Interviewer: The surface this minibinder covers, on a bacterial DUF4019 domain-containing protein, spans several strands, their neighboring loops and a helical flank.

The target sequence is MNEHDGQVDEARAAAEAWLAWVDRGDAHEAWRRASELFRRMVSEEKWRESLERAQLPVGRAVSRTFRSGTYTTELPGAPDGEYVVLEYATTFERKRNGVETVTMQREADGEWRLSGYYIR

The starting binder is SEEIEELIEAIKEAVEEIIESGDEEAAEELVQFINDYIDEHPDEIDPKAKIKLEFMAMMLMMRFMIENQ

Structure prediction before any mutation:
């Protein structure tokens, strides 16, 4: 039993709700629902452009399988806090072995919000 | 391990220098290095180290608008 399984489960649910906006192509709602940290680091305009560049070569997600969630209180370049980094094995239209990494941050109101999204 | 922690510190310093200088080519090279390292060591990287590497790669990608591969 992992000490933080509850936090990982909550963060995962929030991450999958957030990913649904990405899957629909709704960059605006994905950005608006992100953490304050993320929204300060990346303007909506830069987010839209970054997501388009990330998605265009690989296409839309076809299937997604949860692989792991890792709880941490520190990440390089971010303030200390509560984070869960979730990893998904994702088949994209043009990339069979993609990996999506979704970083969720617990904000002061107790809600988990997006603070990072990375496709490799 | 002590070796991976040393690598993480070196990469963290490189990220800071790249962001400060605005060197897009160096950013692309470092992102590629991080991705290759993770893919080549799937059973050797502990989870906490892996997420630090991924987060640093993500910061470079967003800052320099690097295309995915």

How do they meet?

Designer: Everything said here about structure and binding is computed, not measured. The binder's third helix lies across the target's strands, its second helix reaches target Y118 and R120, and its tail follows the helical flank. Each step makes substitutions in the template, the best design so far.

Interviewer: What happens with D39->Y, I51->V and F55->V in the binder?

Designer: The design ranks far worse, with no reliable placement on the target. In the template, I51 and F55 cover a patch including target L75, V85 and T103, while D39, in the second helix, only grazes target R120. Two smaller side chains may underfill that patch, though the tyrosine could also contribute.

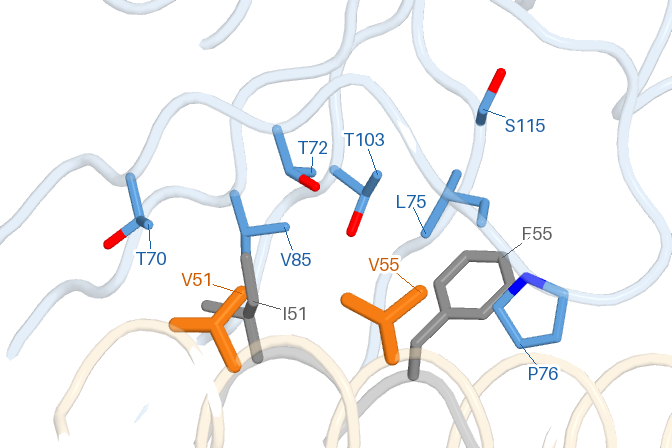
Binder F55->V and I51->V near target L75, V85 and T103, with old side chains gray, new ones orange and target residues blue. Dashes in these pictures mark polar contacts in a single prediction; the discussion ignores those that don't recur across predictions.

Interviewer: And K50->E with F55->L?

Designer: Predicted affinity falls sharply, and the binding arrangement is again uncertain. Binder K50, in the third helix, forms a salt bridge with target E87, which a glutamate would be expected to repel. Leucine also removes the flat ring at 55, so either could be responsible.

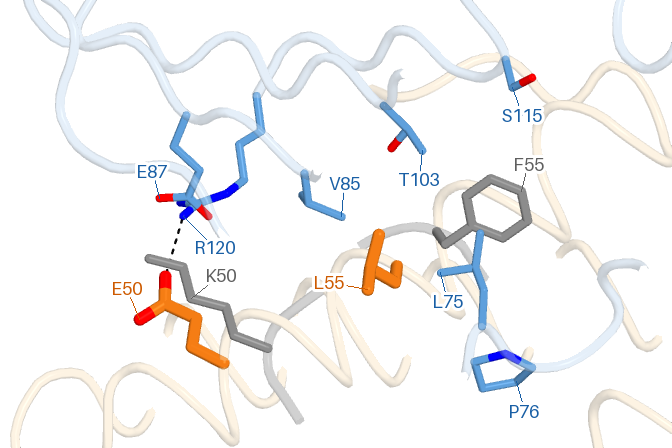
Binder F55->L and K50->E near target L75, E87 and R120.

Interviewer: What about F55->H and M59->S?

Designer: The ranking is essentially unchanged, so the template stays. Histidine keeps the contacts with target L75 and P76 and hydrogen-bonds to the P76 backbone, but gives up A78 and T103. Serine loses methionine's contact with target G77. A polar ring seems tolerable at 55.

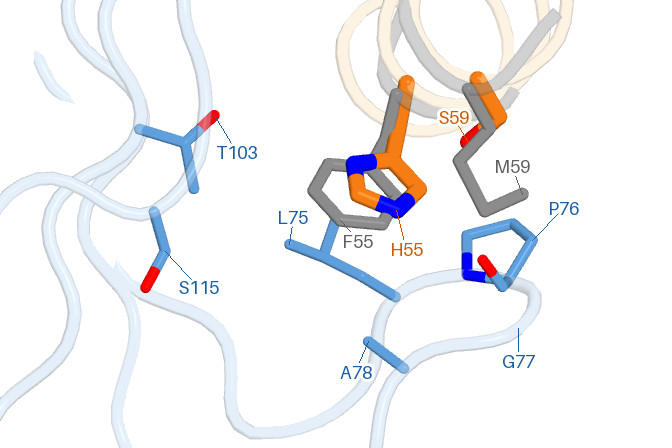
Binder F55->H and M59->S beside target L75, P76 and G77.

Interviewer: Suppose the substitutions are I51->T, E54->R and M65->L.

Designer: That is a much poorer predicted binder. Threonine retains only target V85 from isoleucine's patch, and leucine in the tail lets go of the helical flank. Binder E54 pairs with target R120, so arginine replaces attraction with likely repulsion. The bridge from binder K50 to target E87 disappears too.

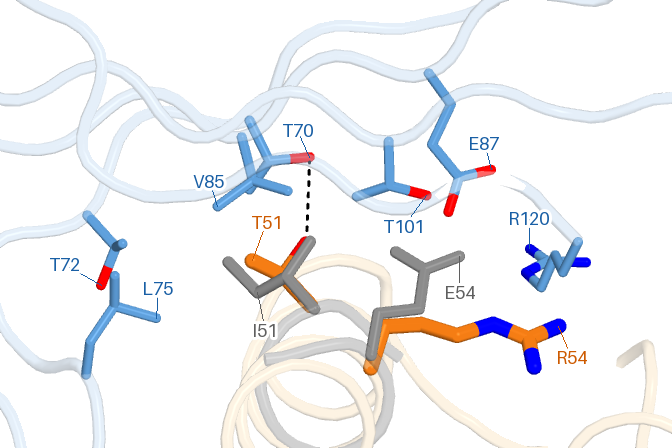
Binder I51->T and E54->R near target V85, E87 and R120.

Interviewer: How do M62->L and E67->P fare?

Designer: They are computed to be favorable and enter the template. At the end of the third helix, leucine rests against target F38, where methionine met V42 and W47. Its compact, branched shape may suit this hydrophobic corner. Proline has no lasting contact, whereas glutamate brushed target R53, but it might stiffen the tail. Their contributions can't be separated.

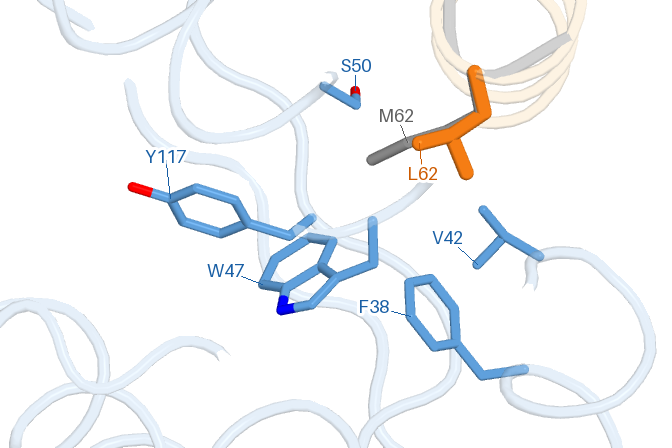
Binder M62->L among target F38, V42 and W47.

Interviewer: Next come N35->Q, K52->I and M56->R.

Designer: The result is predicted to bind much worse. Glutamine, in the second helix, keeps the hydrogen bond to target Y118 but leaves R120. Isoleucine still meets target P76, while arginine loses methionine's hold on it. Binder I51 and F55 also shed contacts, suggesting the third helix sits less snugly.

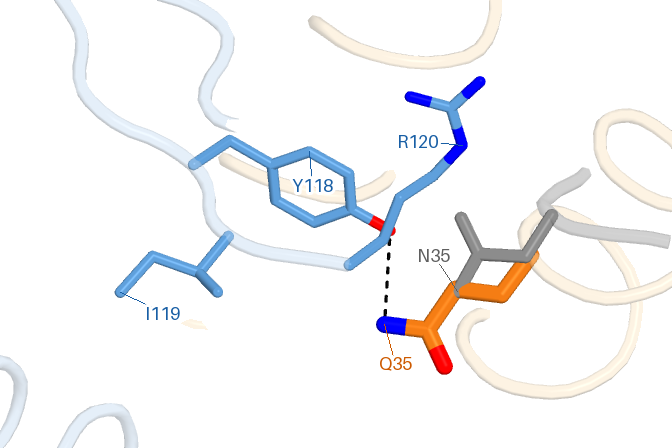
Binder N35->Q near target Y118 and R120.

Interviewer: What do E54->K and Q69->H do?

Designer: Predicted affinity drops steeply. Lysine gains a salt bridge with target E87, but puts positive charge beside target R120, and binder K50 loses its own bridge to E87. As with arginine, a positive residue at 54 seems to disturb this charge network. The terminal histidine loses only a faint contact with target K95.

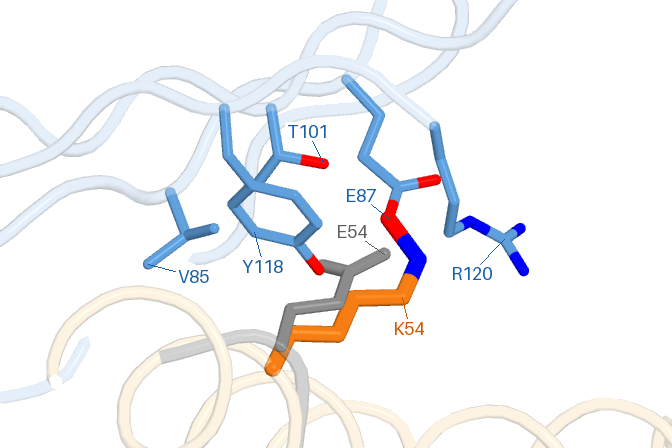
Binder E54->K near target E87 and R120.

Interviewer: And asparagine twice, F55->N and L62->N?

Designer: The pair is computed to be strongly unfavorable. N55 still touches target L75 and hydrogen-bonds to the P76 backbone, but leaves A78 and T103. N62 abandons target F38 and only skims S50 and Y117. Histidine made that backbone bond in a design that held level, so the loss probably reflects the missing ring, the polar residue at 62, or both.

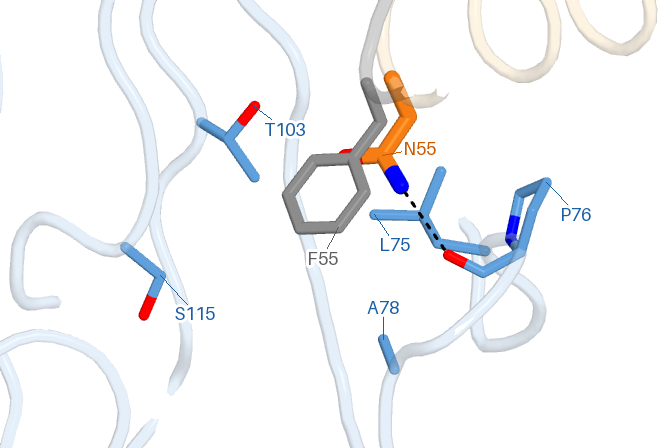
Binder F55->N near target L75, P76 and T103.

Interviewer: What follows from I38->V and A57->S?

Designer: The design ranks worse. Valine, in the second helix, falls short of target R120, which isoleucine reached. Serine, in the third, loses alanine's contact with target Y118, and binder N35 no longer hydrogen-bonds to that tyrosine. Small nonpolar contacts may help seat both helices here.

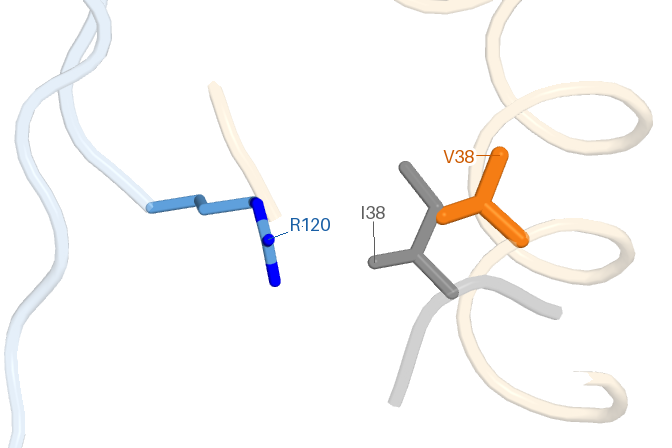
Binder I38->V beside target R120.

Interviewer: In the tail, what about M65->A and N68->P?

Designer: Predicted binding holds about level, and neither is adopted at this step. Alanine still meets target E49 and R53, adding a backbone hydrogen bond to R53 while losing S50. Proline trades asparagine's hydrogen bond to the backbone of target I119 for contact with A54, and remains against I119. A long side chain at 65 looks dispensable in this pairing.

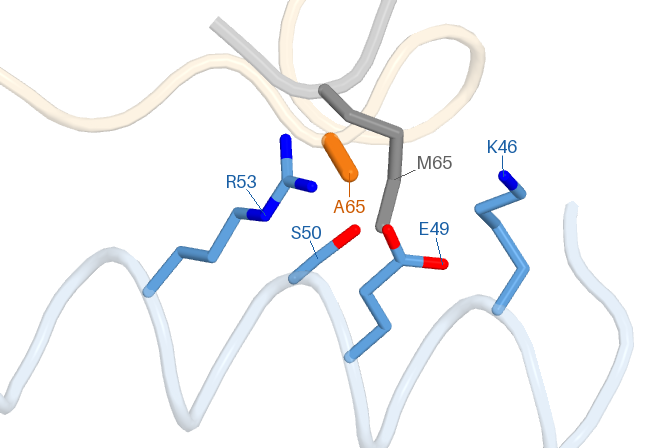
Binder M65->A near target E49, S50 and R53.

Interviewer: And N68->P together with N35->D?

Designer: This is a better predicted binder, and it becomes the template. Proline again forgoes the hydrogen bond and nestles among target A54, V58 and I119, a nonpolar site suited to its ring. Aspartate preserves asparagine's hydrogen bond to target Y118 and its contact with R120, whose positive charge may favor it. Proline has a different partner than before, so neither substitution earns sole credit.

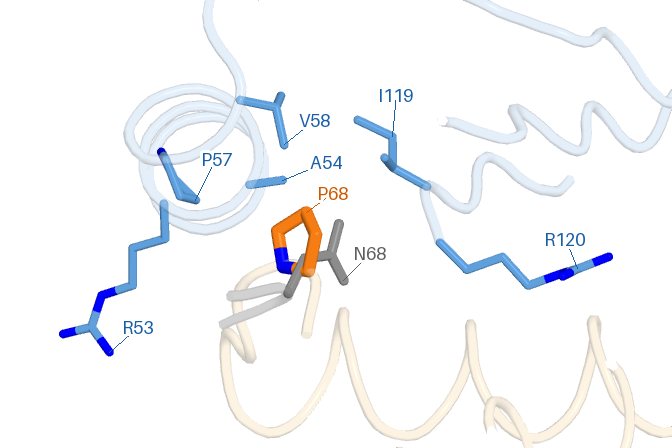
Binder N68->P near target A54, V58 and I119.

Interviewer: What of P47->S, E54->L and M61->Q, all in the third helix?

Designer: Predicted affinity rises, and the template takes all three. Leucine gives up the salt bridge with target R120, but also removes a negative charge near E87, and lies against T101, Y118 and R120. Nonpolar coverage may suit this spot between opposite charges. Glutamine stays on target Y118 and adds a hydrogen bond to the I119 backbone. Serine, like proline, hardly reaches target T70.

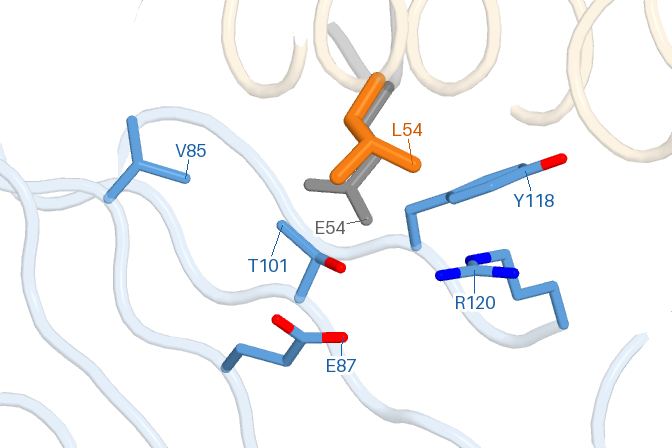
Binder E54->L near target E87, T101, Y118 and R120.

Interviewer: How about I51->V with M58->T?

Designer: The ranking scarcely moves, and the template is kept. Valine holds target T70 and V85 but loses T72 and L75. Threonine, midway along the third helix, holds target G116 and Y118 but loses Y117. Binder L54 and M59 pick up contacts, which may compensate.

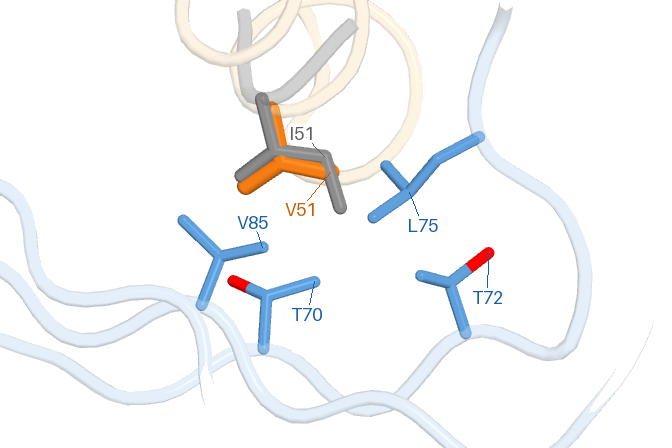
Binder I51->V near target T70, T72, L75 and V85.

Interviewer: And M58->T with K12->H?

Designer: These are computed to be roughly neutral and are not carried forward. Histidine, in the first helix, touches target P76 as lysine did. Threonine this time matches methionine's contacts with target G116, Y117 and Y118. Both pairings suggest that a shorter side chain can cover this stretch of strand.

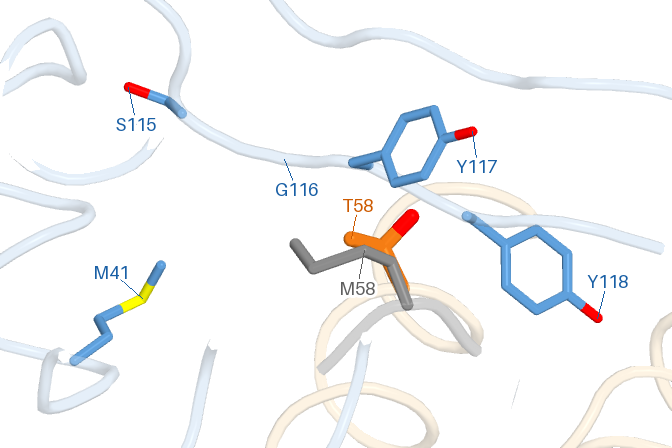
Binder M58->T beside target G116, Y117 and Y118.

Interviewer: What happens when I51->V accompanies L54->P?

Designer: The design is predicted to bind worse. Valine loses target T72, while proline keeps only T101, leaving Y118 and R120. Valine was tolerated alongside M58->T, so proline is the likelier cause: it covers less surface and lacks the backbone NH that a helix uses for hydrogen bonding.

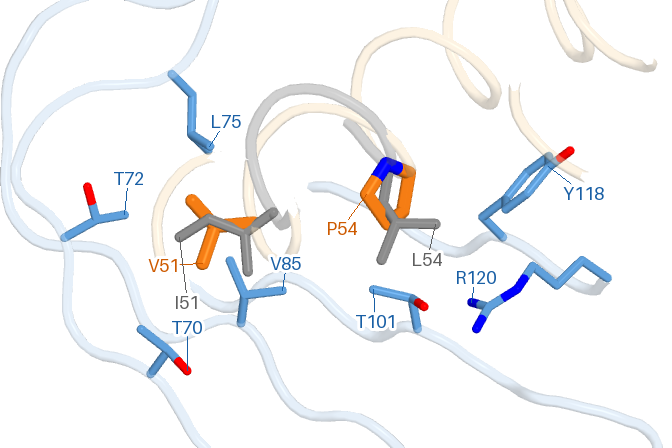
Binder I51->V and L54->P near target V85, T101 and Y118.

Interviewer: Consider D35->V, K52->R and L62->F.

Designer: That combination ranks much worse. Valine touches target Y118 and R120 but cannot make aspartate's hydrogen bond. Arginine meets target P76 as lysine did. Phenylalanine keeps target V42 and W47 and exchanges F38 for S50 and Y117, while binder Q61 loses its bond to the I119 backbone. The lost hydrogen bonds or an oversized ring could explain it.

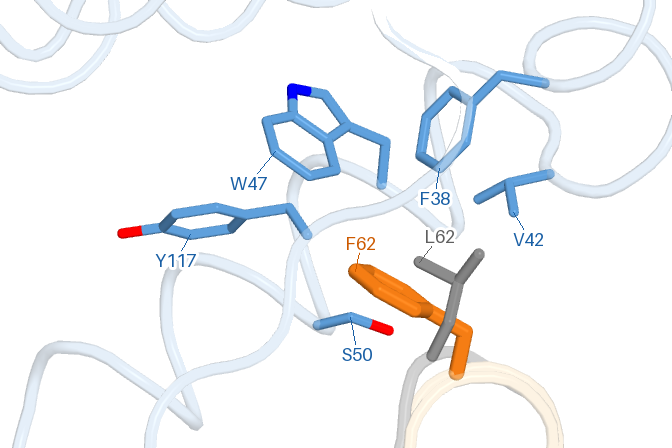
Binder L62->F among target F38, V42, W47 and Y117.

Interviewer: What about F55->M and P67->S?

Designer: They yield a poorer predicted binder. Methionine touches target L75 and P76 but leaves A78 and T103, and binder L62 loses target W47. Serine actually engages more than proline did, touching target P57 and hydrogen-bonding to the R53 backbone. Perhaps that cannot repay the lost ring or a floppier tail.

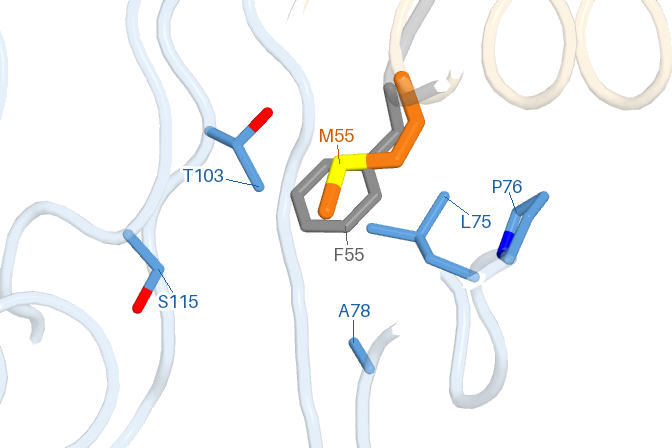
Binder F55->M near target L75, P76, A78 and T103.

Interviewer: And V31->M with A57->V?

Designer: Predicted affinity falls a long way. Both template residues lean on target Y118. Methionine, in the second helix, only grazes it, while valine at 57 stays in contact. Binder D35 loses target R120, and binder P68 shifts from target V58 to P57. Crowding around the tyrosine is plausible, but the contacts don't explain so large a fall.

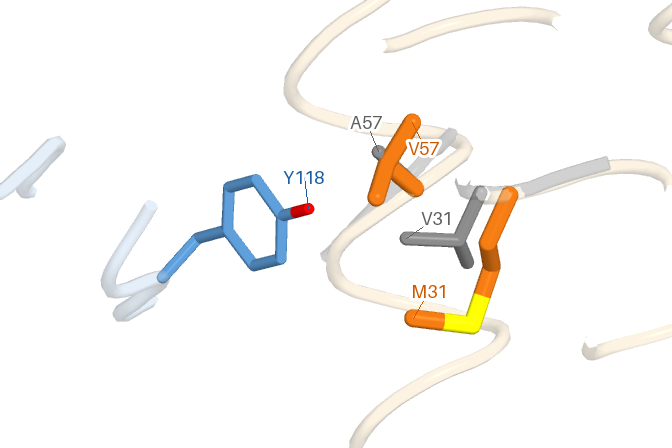
Binder A57->V and V31->M around target Y118.

Interviewer: Which design comes out best overall?

Designer: The one carrying N35->D, P47->S, E54->L, M61->Q, M62->L, E67->P and N68->P. It ranks far better than the start, and its interface is predicted with confidence.

Its sequence is SEEIEELIEAIKEAVEEIIESGDEEAAEELVQFIDDYIDEHPDEIDSKAKIKLLFMAMMLQLRFMIPPQ

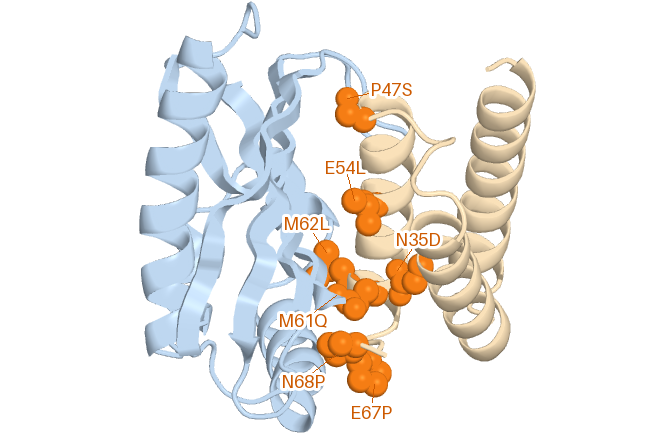
The final complex, with the target pale blue, the binder pale orange and side chains that differ from the start shown as orange spheres.

Interviewer: What does this target want from a binder?

Designer: Every step combines substitutions, so preferences at single positions are inferences. The predictions favor a largely nonpolar helix face: binder I51 over target T70, T72, L75 and V85, a flat ring at 55 beside target L75, and leucine at 62 against target F38, V42 and W47. Binder positions 51 and 58 can tolerate something smaller.

Target Y118 is the hub, surrounded by binder V31, L54, A57, M58 and Q61, with D35 hydrogen-bonding to it. Polar partners complete the interface: binder Q61 with the backbone of target I119, binder D39 with target R120, and binder K50 with target E87. In the tail, the favored design has prolines at 67 and 68, the latter against target A54, V58 and I119.

The predictions argue against positive charge or proline at binder position 54, negative charge at 50, losing the ring at 55, a polar or bulky aromatic residue at 62, and replacing the small nonpolar side chains at 31 and 57 that flank target Y118.